# A nanobody against a Cellulomonas ANTAR domain protein

A glutamate stands among leucine, isoleucine and valine side chains on a helix of the target, an ANTAR domain-containing protein from Cellulomonas pakistanensis. Aspartates and arginines lie further along the same site. All structures and binding effects here are model predictions, and experiments might show otherwise.

Target sequence: MTTPGPGADDRGDDREMWVLLEAQMERHATVNQAIGCLMARRGCDVDDALLILVEHCLHRHITIHEAATQALAGTV

Starting nanobody (VHH): DVQLQASGGGSVQAGGSLRLSCVASQNIDDFYSMGWYRQVPGSQRERVALISRHIIKYAGSVEGRFTISRDNAKNSIYLQMNNLKPEDSAVYYCRALSDGVYWGQGTQVTVSS

Computed backbone of the complex, before any changes:
Amino acid sequence: MTTPGPGADDRGDDREMWVLLEAQMERHATVNQAIGCLMARRGCDVDDALLILVEHCLHRHITIHEAATQALAGTV
Amino acid sequence: DVQLQASGGGSVQAGGSLRLSCVASQNIDDFYSMGWYRQVPGSQRERVALISRHIIKYAGSVEGRFTISRDNAKNSIYLQMNNLKPEDSAVYYCRALSDGVYWGQGTQVTVSS
């Protein structure tokens, strides 16, 4: 008796997981790009760039992704 | 341009205390952070302590013995160094992070056994 393979119902869960993973990967890429941008612009190291983003988050009450986007736009 | 003036170094016996001061040429609220670094000849500068609006960090080797603080009215940060050890002997530098990285002149700390 063969067991049925994964059905289309599992693909619903897989699509949701793919969407979540892709969003998380895009968030990581934006933050990493902002870190590199800040390091280059300010002549600072990675810890300094991360501190800039975190301080901006705490000061403006925004997410790290929002702070990174602002850094890439040149407003941080 | 940011200018930083560090002072308060000197010679003390092991177990003693010193207080370093650093005065900035502009409002330190405009900096992302300020901090103290130290350097012995032949080594890289190492971070000792860092302060920002929301964050304070210490090197593990000084935690519990050193306290960083800021006084915005005087545009200054301080490093209270207690229970000093010979290993703390170094030139201490004040540092600010704003549109770039800025360094003050060093102040010598010498701890005798």

Numbering is sequential along each chain and follows no antibody scheme. In the binder's CDR1, Y32 rests against target R42 and I52, and S33 against target L51. CDR2 covers the target helix from L51 to H59, with binder S52 and H54 hydrogen bonding to the glutamate, E55. CDR3 reaches target R42, C44, D48 and I52.

Every change is made in the binder, on the best design so far, called the baseline.

## Design 1: S33D/G100W

With S33D/G100W in the binder, predicted binding is much worse. In the baseline, S33 lies against target L51 and G100 grazes target R42. The variant has no reliable pose to explain the loss, though a charge beside leucine or the bulk of tryptophan could be responsible. Neither change is kept.

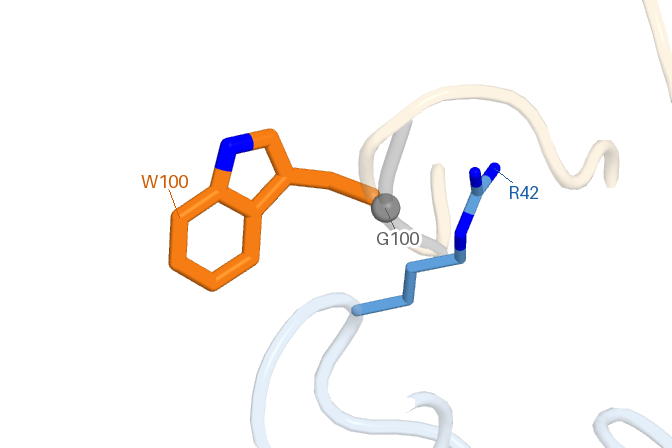
G100W laid onto the baseline pose near target R42, with the old residue gray, the new side chain orange and the target blue. These views use one predicted model apiece and draw its polar contacts as dashes; some don't hold up in repeat predictions, and the text doesn't count them.

## Design 2: Y32F/S98G

Y32F/S98G leaves predicted binding about level with the baseline, which stays. F32 meets target R42 and I52 as tyrosine does, suggesting that the hydroxyl is dispensable. G98 keeps the backbone hydrogen bond to target R42, which needs no side chain. Binder R53 gains a backbone bond to target E55, and binder I55 replaces S33 against target L51.

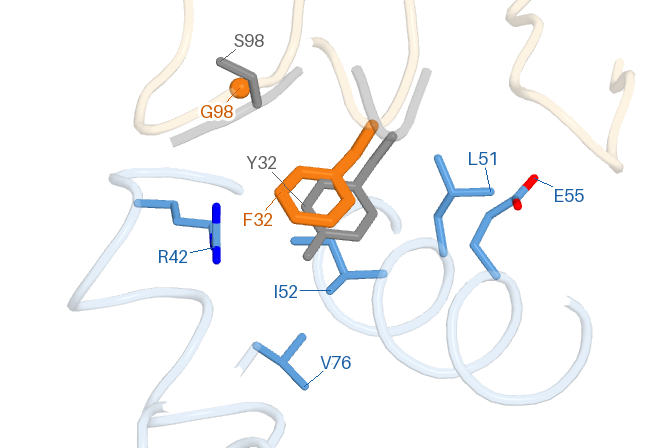
Y32F/S98G with target R42, L51, I52 and E55.

## Design 3: L97T/S98T

Carrying L97T/S98T, the binder is predicted to bind far more weakly than the baseline, and both changes are dropped. Baseline L97 sits against target D48 and I52, while S98 bonds through the backbone to target R42. The variant cannot be placed with confidence. Threonine is shorter and more polar than leucine and may cover target I52 poorly.

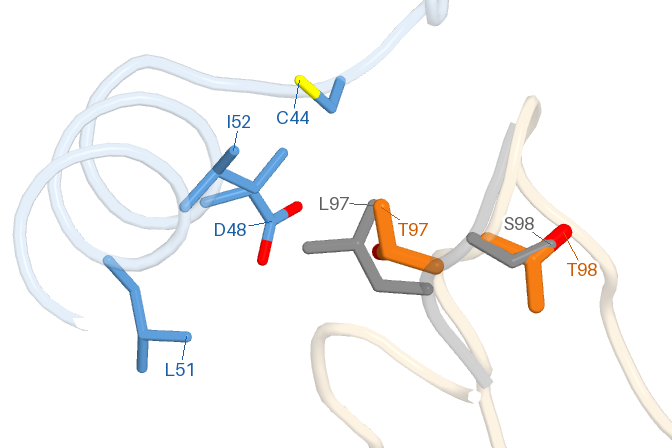
L97T/S98T with target C44, D48, L51 and I52.

## Design 4: S52D/L97W

The computed verdict on S52D/L97W is much worse binding, so the baseline stands. No dependable pose shows what becomes of the S52 hydrogen bond to target E55 or the L97 contacts with target D48 and I52. Aspartate could repel the glutamate, and tryptophan may not fit the leucine's space.

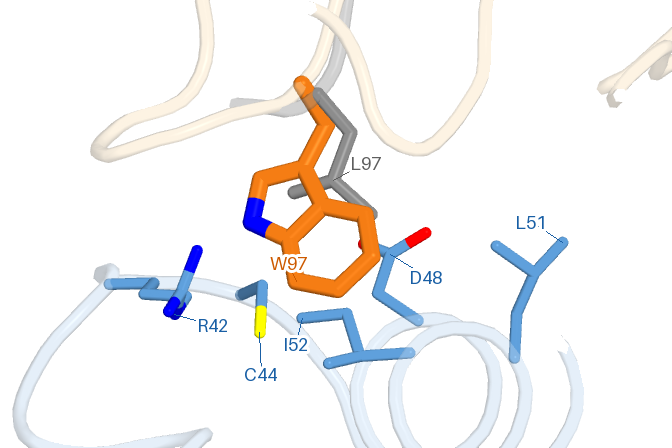
L97W laid onto the baseline pose, with target R42, C44, D48 and I52.

## Design 5: Y32Q/L50F

Y32Q/L50F makes little predicted difference from the baseline and is not kept. Q32 still touches target I52 but loses the tyrosine's contact with target R42. F50, like leucine, lies against target L51. Binder R53 gains a backbone bond to target E55 and a contact with target H59, so gains and losses may cancel.

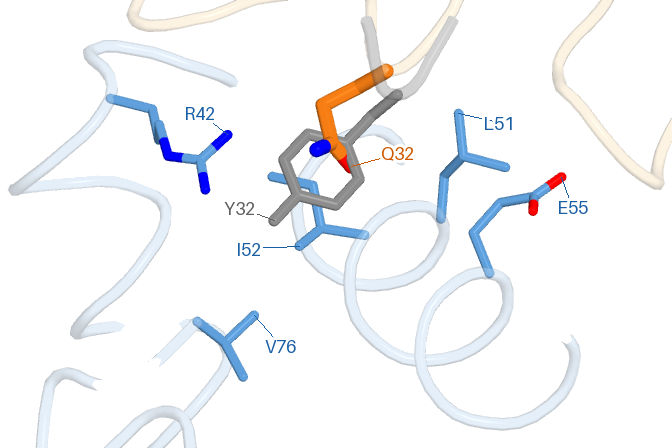
Y32Q with target R42, L51, I52 and E55.

## Design 6: S52L/H54Y

Carrying S52L/H54Y, the binder forms a weaker predicted interaction than the baseline, which remains. L52 touches target L51 and E55 but cannot make serine's side-chain hydrogen bond. Y54 keeps histidine's packing and backbone bond, while exchanging the other hydrogen bond to target E55 for one to target H59. Losing these bonds to the glutamate may be the cost, although several neighboring contacts also shift.

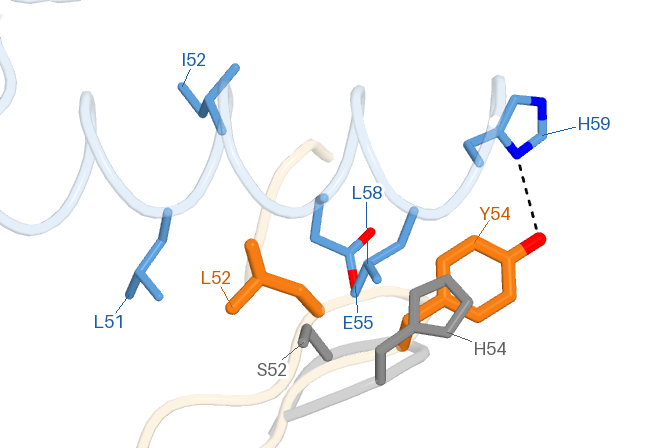
S52L/H54Y with target L51, E55, L58 and H59.

## Design 7: S52P/D99N

With S52P/D99N, predicted binding worsens sharply, and the pair is discarded. P52 leans on target L51 in place of serine's hydrogen bond to target E55, and binder S33 and L50 both lose that leucine. Position 99 only brushes the target before and after. Proline may distort CDR2, but removing a negative charge near target R41 and R42 could also matter.

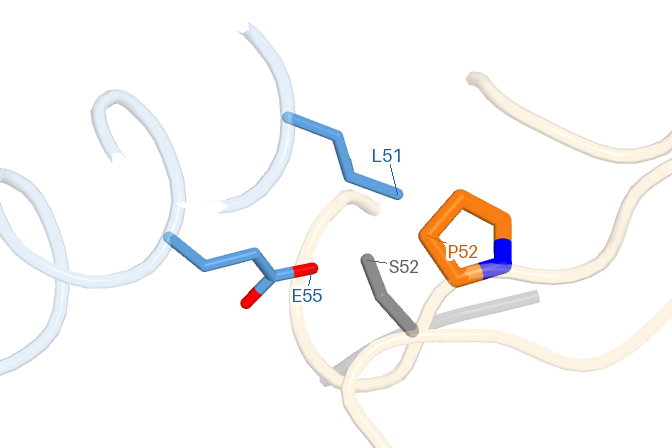
S52P with target L51 and E55.

## Design 8: S33A/L97N

S33A/L97N is a large predicted step back from the baseline and is not kept. The original side chains touch target L51 (from S33) and target D48 and I52 (from L97), whereas the variant has no trustworthy pose. Polar asparagine probably suits the isoleucine less well than leucine does, though its effect cannot be separated from that of S33A.

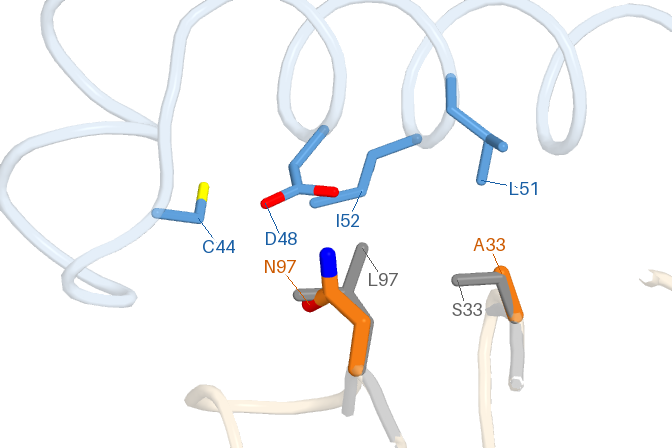
S33A/L97N laid onto the baseline pose, with target D48, L51 and I52.

## Design 9: S33H/R53T

Carrying S33H/R53T, the binder forms a stronger predicted interaction than the baseline. Where serine touches only target L51, H33 also reaches target D48 and hydrogen bonds to it. A ring that can both pack and donate a hydrogen bond seems suited to this boundary between hydrophobic and acidic surface. T53, like the arginine before it, makes only glancing contact.

Binder I55 gains contact with target L51, and binder L97 with target C44. Target R42 now hydrogen bonds to binder Y32 instead of S98. Both changes enter the baseline, their separate contributions unknown.

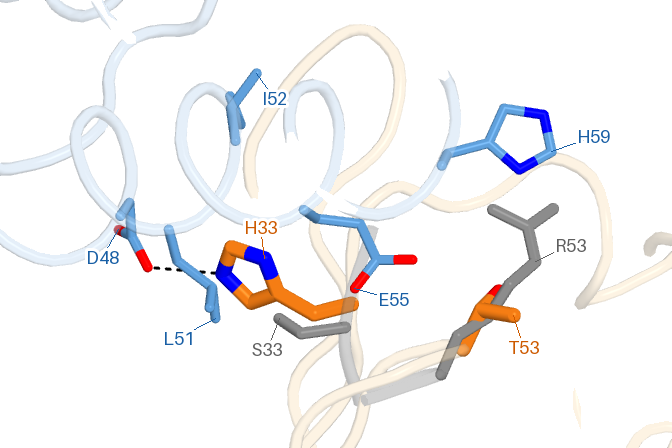
S33H/R53T with target D48, L51, E55 and H59.

## Design 10: H33I/V101Y

The computed verdict on H33I/V101Y is much worse binding, and neither change stays. Isoleucine cannot make histidine's hydrogen bond to target D48, and tyrosine may crowd the spot where V101 meets target C44. Both explanations are tentative because the variant lacks a reliable pose.

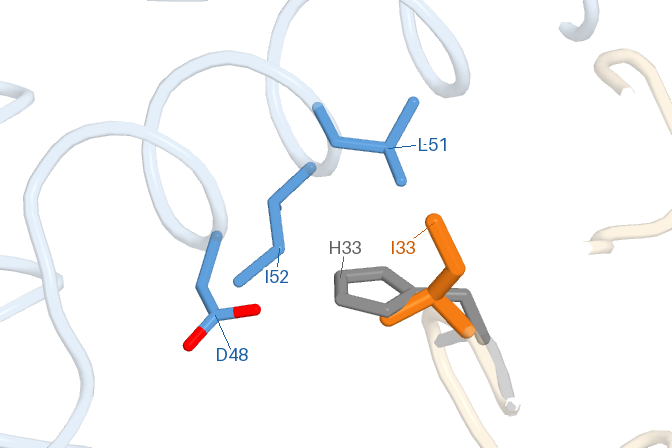
H33I laid onto the baseline pose, with target D48, L51 and I52.

## Design 11: Y32D/G100R

Y32D/G100R is a predicted improvement on the baseline. D32 replaces tyrosine's hydrogen bond and packing against target R42 with a salt bridge, and still touches target I52. R100 only skims target R42, as glycine does, while binder S98 regains its backbone bond to that residue. Charge pairing is a plausible source of the gain, although G100R is not tested alone. Both changes are carried forward.

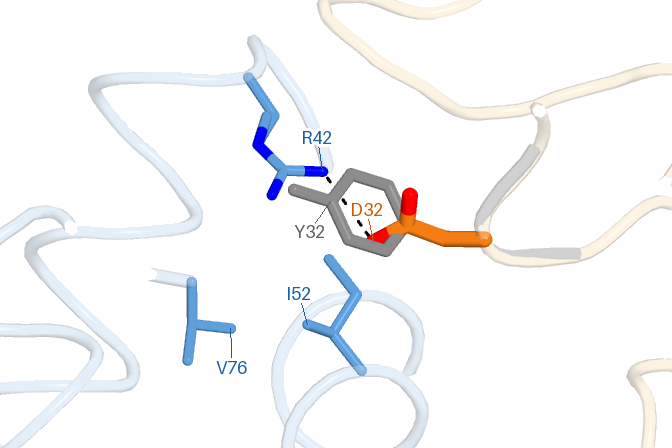
Y32D with target R42, I52 and V76.

## Design 12: D32Q/S98D

Carrying D32Q/S98D, the binder is expected to bind more weakly than the baseline, so the pair is dropped. Q32 lies against target R42 and I52 but has no charge for the salt bridge. D98 makes just the backbone bond to target R42 that serine makes. This suggests that the negative charge is better placed at binder position 32 than at 98.

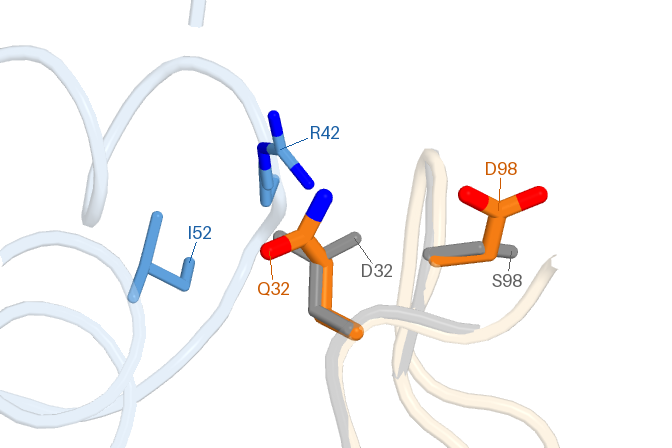
D32Q/S98D with target R42 and I52.

## Design 13: D32I/S52Y

With D32I/S52Y, predicted binding falls steeply, and the baseline holds. The variant cannot be positioned reliably. Isoleucine cannot replace the D32 salt bridge to target R42, and tyrosine may be too large for the place where S52 bonds to target E55.

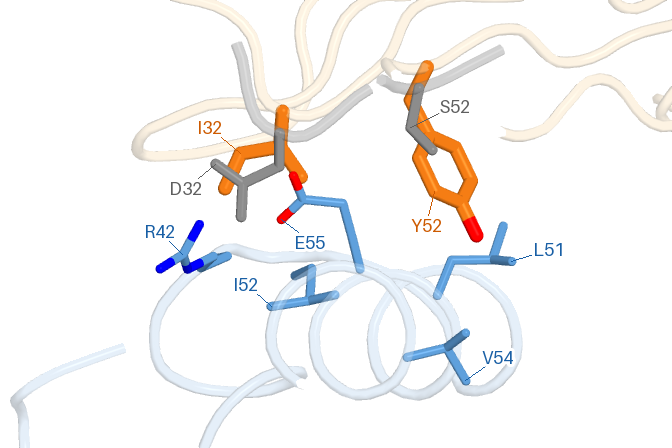
D32I/S52Y with target R42, L51, I52 and E55.

## Design 14: S52G/K57N

S52G/K57N improves on the baseline in predicted binding. G52 gives up serine's hydrogen bond and hardly meets target E55, while position 57 has no steady target contact before or after. The gains appear elsewhere: binder T53 makes a backbone bond to target E55, framework Y37 hydrogen bonds to target D45, and binder L50 reaches target D47.

In exchange, binder D32 loses target I52, binder L97 loses target C44, and framework R47 loses a salt bridge to target D45. Glycine may let CDR2 settle differently against the helix, but a role for K57N cannot be excluded. Both changes join the baseline.

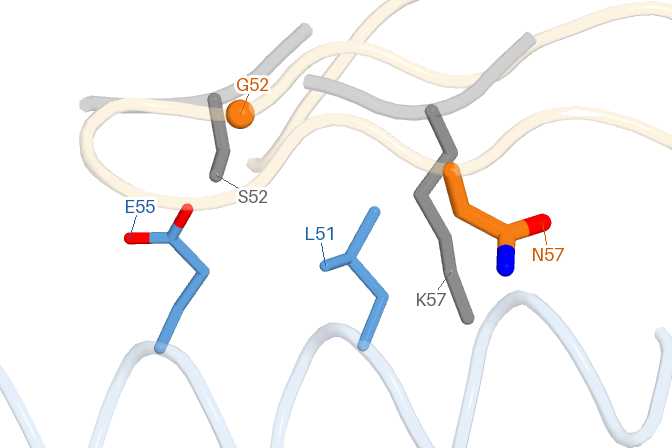
S52G/K57N with target L51 and E55.

## Design 15: R95V/L97E

Carrying R95V/L97E, the binder has a far weaker modelled interaction than the baseline, which stays. Baseline R95 forms salt bridges with target D45 and D48, and L97 touches target D48 and I52. No dependable pose emerges for the variant. Removing a positive charge and adding a negative one beside these aspartates probably turns attraction into repulsion.

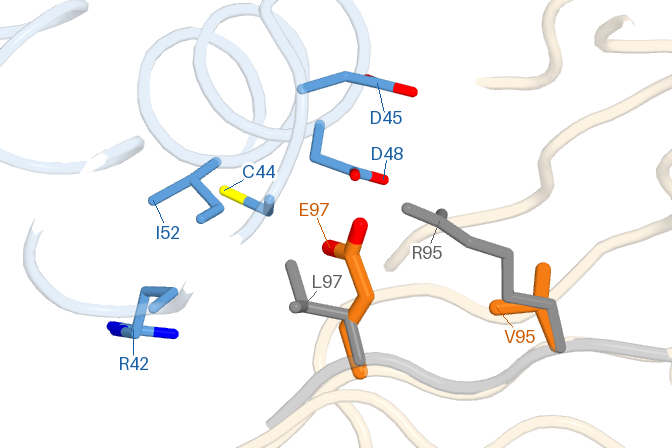
R95V/L97E laid onto the baseline pose, with target D45, D48 and I52.

## Design 16: G52S/I55G

The computed verdict on G52S/I55G is much worse binding, and the pair is set aside. S52 recovers its hydrogen bond to target E55. However, G55 holds none of isoleucine's contacts with target L51, V54, E55 and L58, including the backbone bond to the glutamate. Binder Y37 and L50 lose contacts too. Uncovering the helix's hydrophobic face is a likely cost, though the returning serine may contribute.

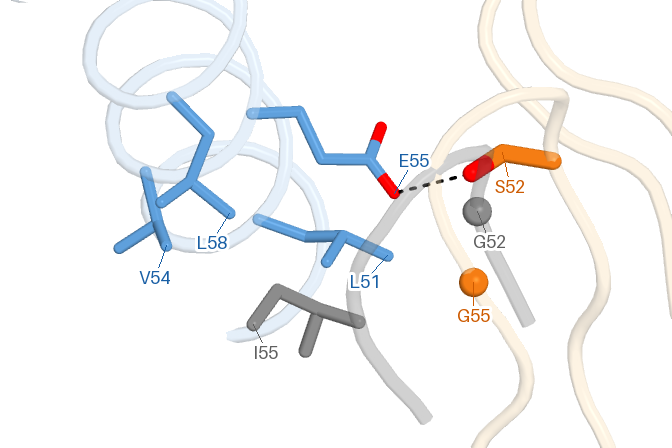
G52S/I55G with target L51, V54, E55 and L58.

## Design 17: L50D/G52S

L50D/G52S is a predicted regression from the baseline and is not kept. D50 retains leucine's contact with target L51 but loses target D47, perhaps through charge repulsion. S52 again bonds to target E55, while binder T53 and I55 lose their backbone bonds to it. Binder Y37 also loses target D45, though binder D32 and L97 regain some packing. Either change could be responsible.

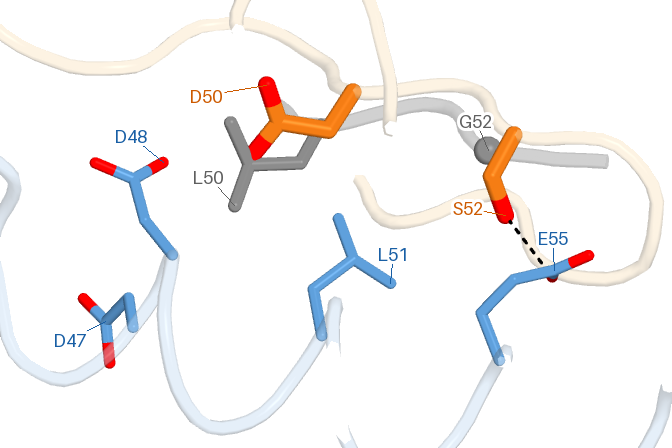
L50D/G52S with target D47, D48, L51 and E55.

## Design 18: R95N/R100Q

Carrying R95N/R100Q, the binder is predicted to bind far more weakly than the baseline, and both changes are dropped. The variant has no reliable pose. Short, neutral asparagine cannot reproduce the R95 salt bridges to target D45 and D48. Since R100 only grazes target R42, R95N is the likelier cause, although both changes remove positive charge.

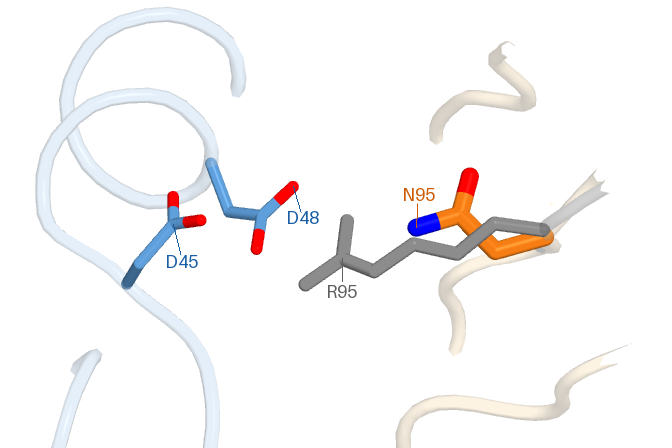
R95N laid onto the baseline pose, with target D45 and D48.

## The best design

Design 14 is the best overall, with predicted binding far better than the start and a confidently modelled interface. It carries Y32D/S33H/S52G/R53T/K57N/G100R.

Final sequence: DVQLQASGGGSVQAGGSLRLSCVASQNIDDFDHMGWYRQVPGSQRERVALIGTHIINYAGSVEGRFTISRDNAKNSIYLQMNNLKPEDSAVYYCRALSDRVYWGQGTQVTVSS

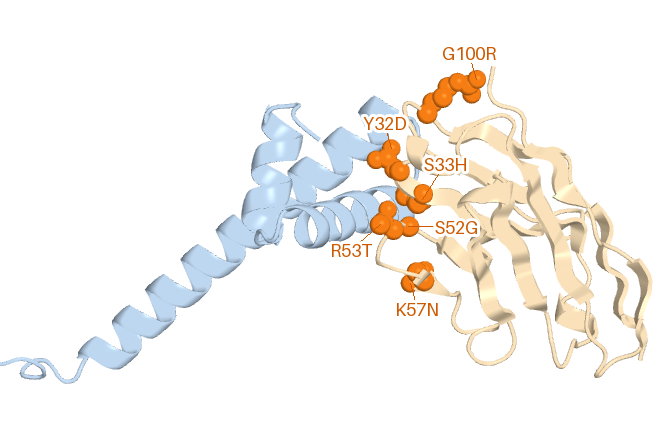
The whole final complex, with the target pale blue, the binder pale orange and side chains that differ from the start as orange spheres.

## What this target wants from a binder

The predictions favor matching charge locally. Target R42 pairs with an aspartate at binder position 32. Target D45 and D48 pair with an arginine at binder position 95, supported by hydrogen bonds from binder Y37 and H33, respectively. Framework R47 adds a salt bridge to target D47.

Along the helix, they favor hydrophobic cover: binder I55 over target L51, V54 and L58, binder L50 on target L51, and binder L97 on target I52. Target E55 is held by binder H54 and by backbone bonds from binder positions 53 to 55, with a small residue at binder position 52, glycine in the best design.

Because the changes come in pairs, preferences at single positions remain inferences. With that limit, the predictions argue against removing binder R95, stripping the side chain from binder I55, or swapping binder L97 for a polar or much larger residue. They also disfavor bulk or proline at binder position 52, and acidic side chains facing the target's aspartates and glutamate.